The starting design is a nanobody against a chloramphenicol phosphotransferase from the candidate division Zixibacteria. Residues are numbered sequentially along each chain, not by an antibody scheme.

Target: MKSGKIIFINGVSSSGKSLLAIELQKRLTEDFFHIQLDDFIEMMPRTDDLEMFMRMVSGMNRSIAVMAEEQNNLIVDHVVIDKTWMDQCLELLGGRYVLFVGLHCPLEELERRERKRDSRRRGFARAQIENIHKGKIYDIELDTHVLGVEQCAEQMLDFYLNSFPTAFEKMRAAAGLTH

Starting binder: QVQLQESGGGLVQAGGSLRLSCAASGGTSGIRRLAWFRQAPGKAREFAAGISRDGSSTDYEDSVKGRFTISRDNAKNTMYLQMNSLKPEDTAVYYCAAITIWGLVLGDGSDLGIYWGKGTQVTVSS

This is the structural model for those sequences.
Amino acid sequence: MKSGKIIFINGVSSSGKSLLAIELQKRLTEDFFHIQLDDFIEMMPRTDDLEMFMRMVSGMNRSIAVMAEEQNNLIVDHVVIDKTWMDQCLELLGGRYVLFVGLHCPLEELERRERKRDSRRRGFARAQIENIHKGKIYDIELDTHVLGVEQCAEQMLDFYLNSFPTAFEKMRAAAGLTH
Amino acid sequence: QVQLQESGGGLVQAGGSLRLSCAASGGTSGIRRLAWFRQAPGKAREFAAGISRDGSSTDYEDSVKGRFTISRDNAKNTMYLQMNSLKPEDTAVYYCAAITIWGLVLGDGSDLGIYWGKGTQVTVSS
């Protein structure tokens, strides 16, 4: 059975992923579901249990694979900041069409937003940047702060129509997951 | 759950030194950043020093640069704050904080994914 196509957007929560996903969804001629981490967070009970949070993300990653197996096309809006989440996605989504998109945000911009809050947030932006893109190979790397959402969506659409994604298979090969 | 235990506070004369410790336990693999904050009487809690998980990145509030040194011992899951040339203005309750992967994902004004110790008193006399 043929799997649905996945456009996988990875970036920090303030990088404009949802707006980009919505804009791309309008431009695609095929129907795509928008699957976003924020929706899974909203389903959580009130808790401070880190283990439950980790299990929720694992469940989301498995749900992406299941939705694609049902021949649904997906735009995934995610914050893949932990290596075990990346490894899980590589295992679950290997051999499928996965267009992997890195959505960057300048450290200066994140730190500026951080300073408007109380001092308890100092250092979060730097930690986010150090982890979110580390060790990842993307098919497309974009910055909505530089190009704007519409131009980013146009570049993603152009790649989708004219090219074949290889980033996931390159990362799987580097991790020894092919074969 | 992540649990943090501070120690090393006390009374010291101006110009003296203290070393604070923060021992972390209870699921520490999810910790991405450790920090010391302090709260002087009648003031808001403020950042003093922070250190990344692997120890490669440190950050200091301007008023403590050159006097305080943050470090960590990964084998003991313990963070340290060496405080030298102490001033009466350094008098505060010092709190250890741990920022987890959950806190980094949220990245907003939420306190979820940030864990705090109970604090240790540092008093610097003239």
């Amino acid at each position: 059975m043929k799997s649905g196509k996945i456009i996988f957007i990875n970036g920090v929560s303030s990088s404009g992923k949802s707006l980009l996903a919505i804009e791309l969804q309008k431009r695609l001629t095929e129907d795509f579901f928008h699957i976003q981490l924020d929706d899974f967070i909203e389903m959580m009970p009130r808790t401070d249990d880190l283990e439950m949070f980790m299990r929720m993300v694992s469940g989301m990653n498995r749900s992406i694979a299941v939705m694609a197996e049902e021949q649904n096309n997906l735009i995934v809006d995610h914050v893949v900041i932990d290596k075990t989440w990346m490894d899980q996605c590589l295992e679950l989504l290997g051999g499928r069409y996965v267009l992997f998109v890195g959505l960057h945000c300048p450290l200066e911009e994140l730190e500026r937003r951080e300073r408007k809050r109380d001092s308890r947030r100092r250092g979060f932006a730097r930690a986010q940047i150090e982890n979110i893109h580390k060790g990842k190979i993307y098919d497309i790397e974009l910055d909505t702060h530089v190009l704007g959402v519409e131009q980013c969506a146009e570049q993603m659409l152009d790649f989708y129509l004219n090219s074949f994604p290889t980033a996931f298979e390159k990362m799987r090969a580097a991790a020894g997951l092919t074969h | 759950q992540v649990q943090l235990q501070e120690s090393g506070g006390g009374l010291v004369q101006a110009g003296g030194s203290l070393r604070l410790s923060c021992a972390a336990s209870g699921g520490t693999s999810g910790i991405r950043r450790l920090a010391w904050f302090r709260q002087a009487p009648g003031k808001a809690r403020e950042f003093a020093a922070g250190i990344s998980r692997d120890g490669s990145s440190t950050d200091y509030e301007d008023s403590v640069k050159g006097r305080f040194t943050i470090s960590r011992d990964n084998a003991k899951n313990t963070m340290y704050l060496q405080m030298n040339s102490l001033k009466p203005e350094d008098t505060a309750v010092y709190y250890c904080a741990a920022i987890t992967i959950w806190g980094l994902v949220l990245g907003d004004g939420s306190d979820l994914g940030i864990y705090w110790g109970k604090g240790t008193q540092v008093t610097v006399s003239s």

The binder's CDR3 lays I101, W102, L104 and V105 on a largely hydrophobic target surface that includes F53, I81 and W85. Binder R32 pairs with target D82, while binder D59, E61 and D111 meet the target's arginines at 120 and 122. All structures and outcomes here are computed, not measured. Mutations are always in the binder, and each variant is compared with the reference, the best design so far.

Problem 1. Would S57V, T100R, D108H and S110D tighten or loosen the predicted grip?

Solution. Loosen it greatly. In the reference, T100 rests on target L50, and the backbones of D108 and S110 hydrogen-bond to target R121. The variant has no reliable pose, so the cause is unclear.

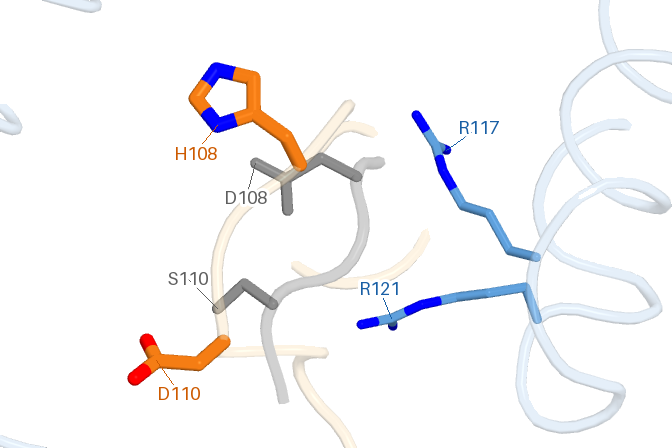
D108H and S110D on the reference pose near target R117 and R121, with old side chains gray, new ones orange and target residues blue. These views use one predicted model apiece and draw its polar contacts as dashes; only those that persist from model to model count as bonds in the text.

Problem 2. What is the predicted effect of R32K, W102Y and G109W on binding?

Solution. Negative. The mutations alter the salt bridge partner of target D82 and shrink a ring that spans target M44 to F53. Either could matter, but no dependable pose emerges to tell.

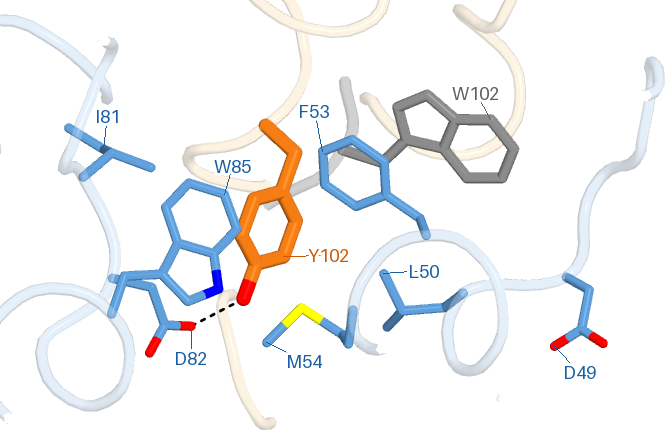
W102Y with target L50, F53, I81 and W85.

Problem 3. Does G109A weaken or strengthen the modelled association?

Solution. It does neither appreciably. Alanine, like glycine, only grazes target R121, although backbone hydrogen bonds to target S119 and R117 disappear elsewhere.

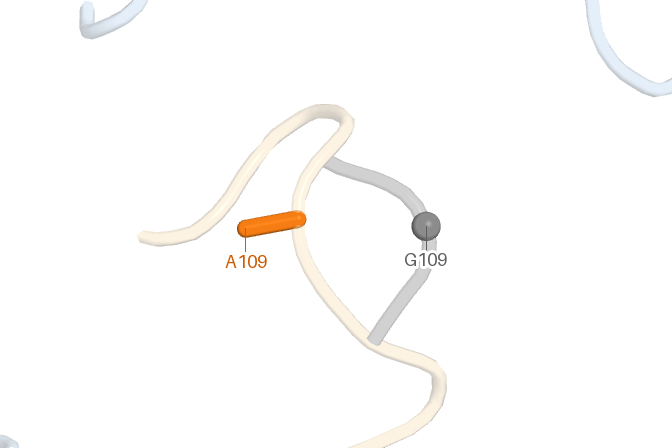
G109A, with the old binder laid onto the new pose and no target residue near enough to draw.

Problem 4. Would S57N, T100I, W102L and L104I tighten or loosen the computed grip?

Solution. Loosen it sharply. Reference L104 fits against target I81, F124 and A127. Isoleucine branches nearer the backbone and might fit poorly, but the pose is uncertain and any of the mutations could be responsible.

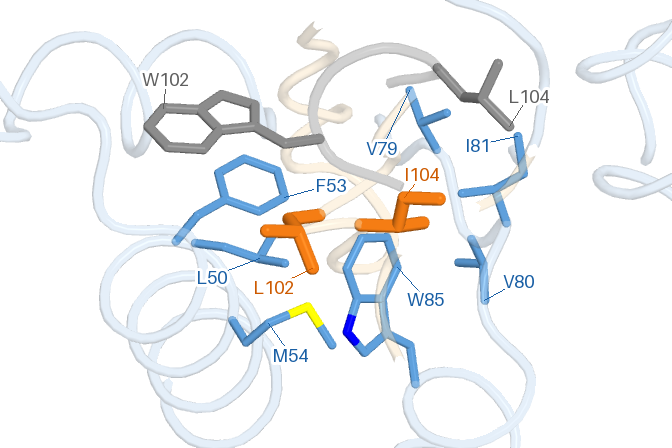
W102L and L104I on the reference pose, with target L50, F53, I81 and W85.

Problem 5. What is the expected effect of R33K, D59E, G109L and S110F on binding?

Solution. Strongly negative. Reference R33 lies against target G123, and D59 pairs with target R122. Both replacements keep their charge, while the CDR3 changes add bulk near target R121. Without a credible pose, these effects cannot be separated.

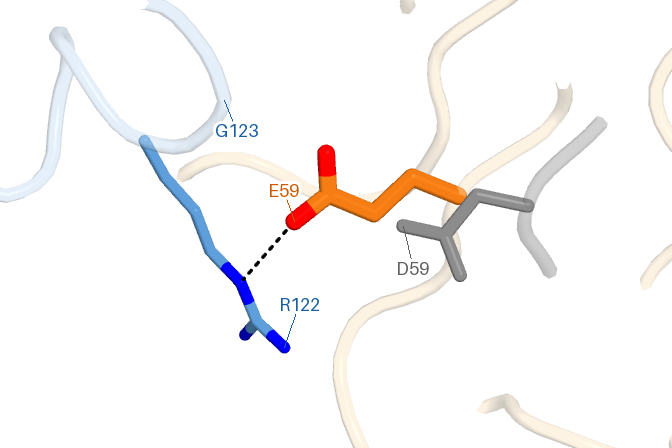
D59E beside target R122 and G123.

Problem 6. Does G30Y weaken or strengthen the predicted association?

Solution. It strengthens it. This CDR1 glycine hardly reaches target L50, whereas tyrosine covers target L50, E51 and M54 and hydrogen-bonds to E51. A ring with a polar tip seems well suited to this partly greasy, partly charged helix. The variant becomes the reference.

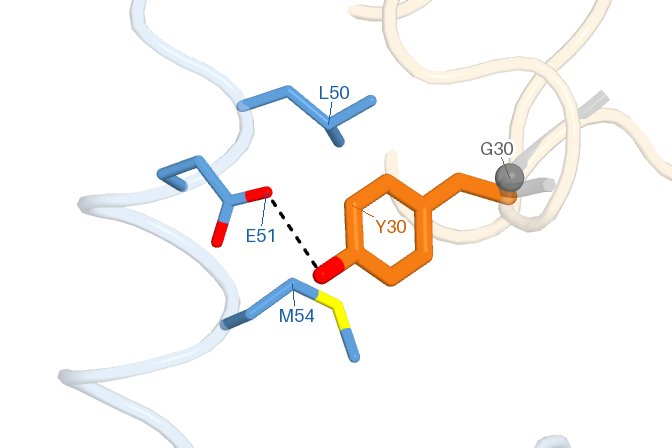
G30Y with target L50, E51 and M54.

Problem 7. Would R33L, W102L, G107R and L112R tighten or loosen the modelled grip?

Solution. Neither, likely. L33 trades a hydrogen bond for packing on target F124 and A127, and L102 keeps only target L50 and F53. R107 and R112 make hydrogen bonds but approach target R117 and R46, respectively, so repulsion may offset the gains.

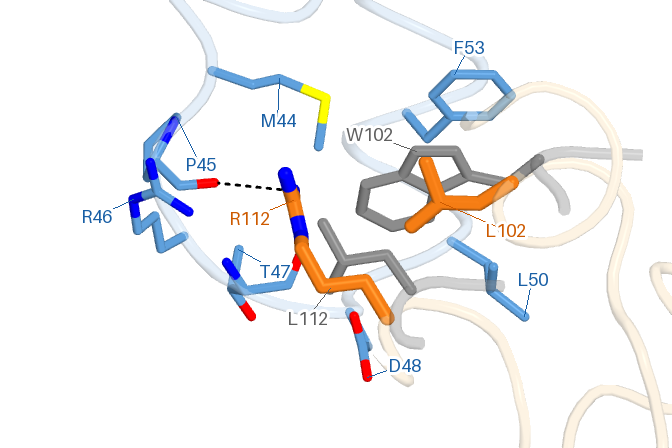
W102L and L112R with target R46, T47, D48, L50 and F53.

Problem 8. What is the computed effect of D54S, W102L, D108S and L112R on binding?

Solution. Positive. R112 now forms a salt bridge with target D48 and hydrogen-bonds to the T47 backbone, which leucine only brushed. S108 gives up a salt bridge to target R117 but settles against E114, R121 and F124, perhaps because serine tolerates the nearby glutamate better. L102 again covers less than tryptophan, and S54 makes no lasting contact. The credit cannot be divided, and all four mutations enter the reference.

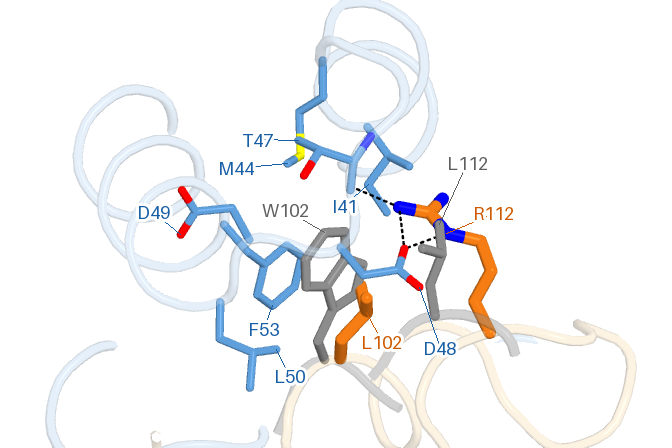
W102L and L112R with target T47, D48, L50 and F53.

Problem 9. Do T100M, L104I and V105M weaken or strengthen the expected association?

Solution. They weaken it severely. Reference V105 nestles among target F53, V79 and W85, with T100 and L104 packed nearby. The new side chains remain hydrophobic, so shape may be the difficulty, though no trustworthy pose confirms it.

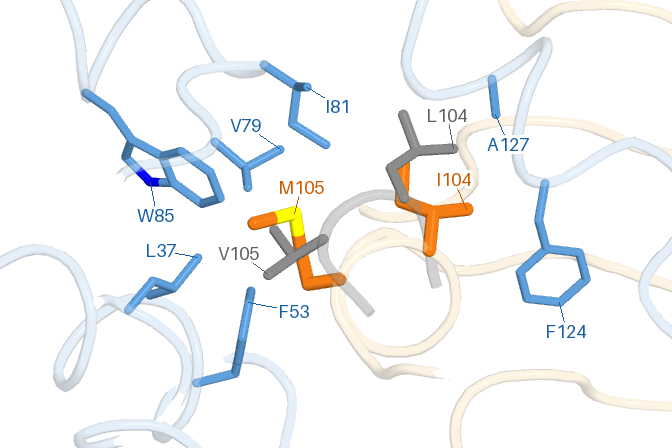
V105M and L104I with target F53, V79, I81 and W85.

Problem 10. Would G107S tighten or loosen the predicted grip?

Solution. Loosen it. Serine only skims target D38 and R121. New hydrogen bonds appear elsewhere, but binder R33, I99 and S108 lose packing on target R126, G123 and E114, respectively. In this setting, the substitution seems to unsettle the surrounding fit.

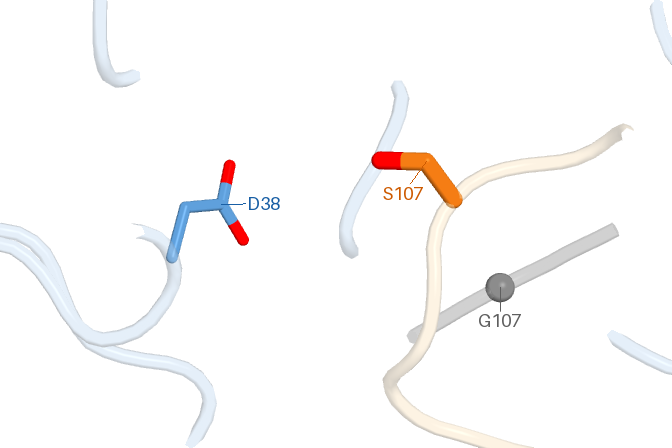
G107S near target D38, with the old binder laid onto the new pose.

Problem 11. What is the modelled effect of D111E on binding?

Solution. Neutral. D111 has already lost its salt bridge to target R120 in this reference, and either acid makes only glancing contact with target R121.

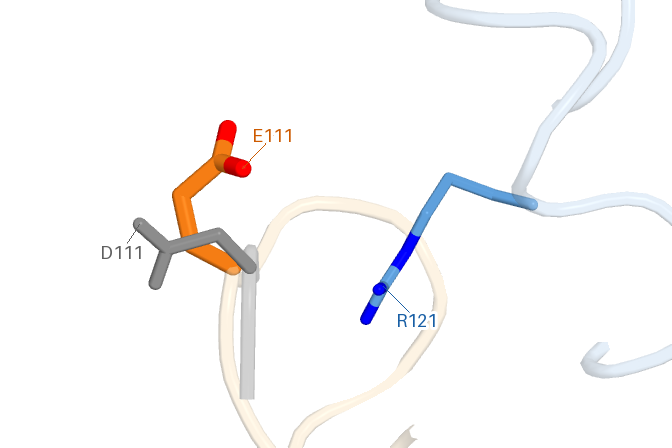
D111E beside target R121.

Problem 12. Do S57D, I101T and V105P weaken or strengthen the computed association?

Solution. They weaken it greatly. D57 exchanges a hydrogen bond to target E130 for a salt bridge to R126. However, the smaller, polar T101 loses target M54 and I81, P105 leaves target F53 and W85, and L104 loses its backbone bond to target Q128. The eroded hydrophobic core is a plausible cause.

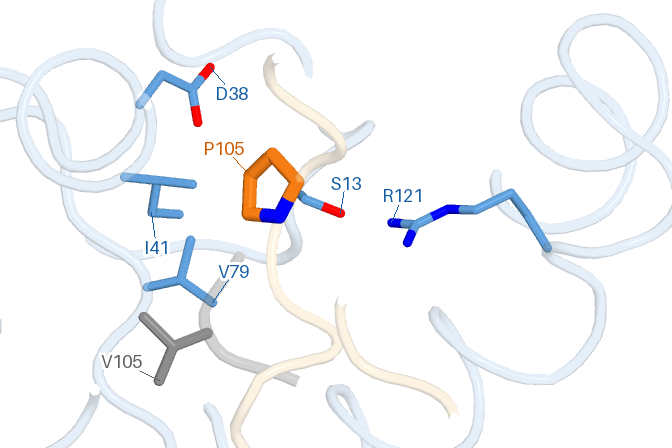
V105P with target S13, D38 and V79, the old binder laid onto the new pose.

Problem 13. Would G107V tighten or loosen the expected grip?

Solution. Loosen it. Unlike glycine, valine packs on target S13 and makes a backbone hydrogen bond to R117, but binder R33 loses its hold on target R126 and E130. As with serine, the cost may lie away from the mutated site.

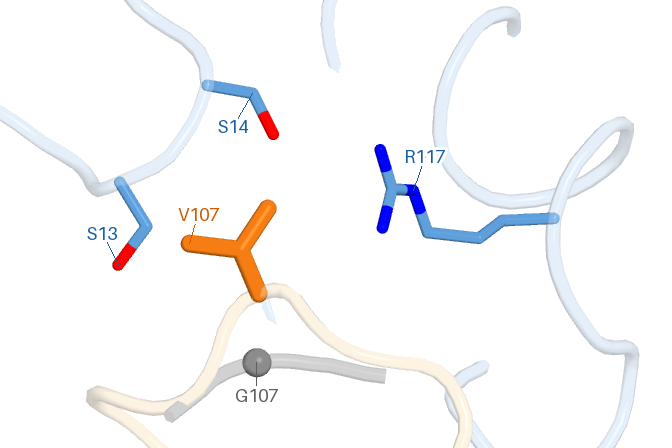
G107V with target S13, S14 and R117, the old binder laid onto the new pose.

Problem 14. What is the predicted effect of Y30G, L102W and S108D on binding?

Solution. Negative. Tryptophan regains its broad footprint, but G30 abandons target E51 and M54, and D108 loses serine's packing. Removing the tyrosine probably contributes, since adding it alone helped.

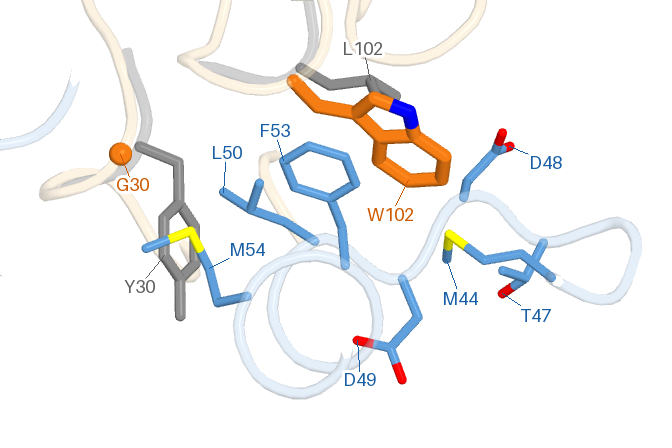
L102W and Y30G with target M44, L50, F53 and M54.

Problem 15. Do G27L, G103R and G107S weaken or strengthen the modelled association?

Solution. They strengthen it, and the pose shifts. Where the glycines made only faint contact, R103 hydrogen-bonds to target Q128 and the S107 backbone to target S13. Binder R32 gains a salt bridge to target E130, while L27 stays clear of the target. Because G107S alone was unfavorable, the gain probably depends on its companions or the new pose. All three are kept.

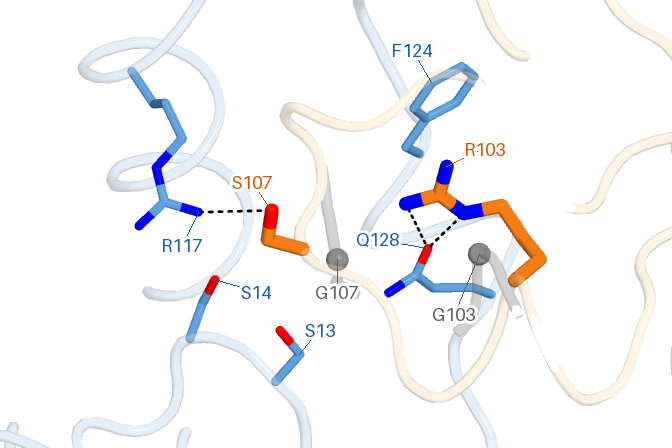
G107S and G103R with target S13, R117, F124 and Q128.

This last variant is the best overall. It carries G27L, G30Y, D54S, W102L, G103R, G107S, D108S and L112R, and is predicted to bind far better than the start, with moderate confidence in its interface.

Final binder: QVQLQESGGGLVQAGGSLRLSCAASGLTSYIRRLAWFRQAPGKAREFAAGISRSGSSTDYEDSVKGRFTISRDNAKNTMYLQMNSLKPEDTAVYYCAAITILRLVLSSGSDRGIYWGKGTQVTVSS

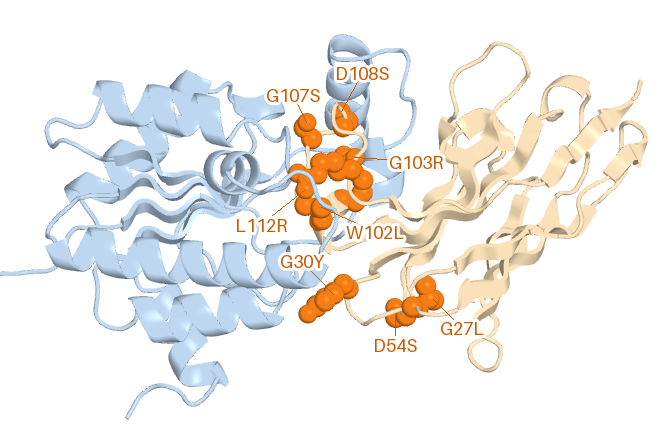
The final complex, with the target pale blue, the binder pale orange and side chains that differ from the start as orange spheres.

The predictions favor a closely fitted hydrophobic CDR3, with binder I101, L104 and V105 against the target's F53, V79, I81 and W85 patch. Leucine can suffice at binder 102, and tyrosine at 30 extends the contact to target L50, E51 and M54. Around this core, the favored design pairs binder R32 with target D82 and E130, R112 with target D48, and D59 with target R126, while R103 hydrogen-bonds to target Q128.

The predictions discourage reshaping binder 100, 101, 104 or 105, or replacing S57 or S110, although those positions were only changed in combinations. They also argue against serine or valine at binder 107 as a lone mutation.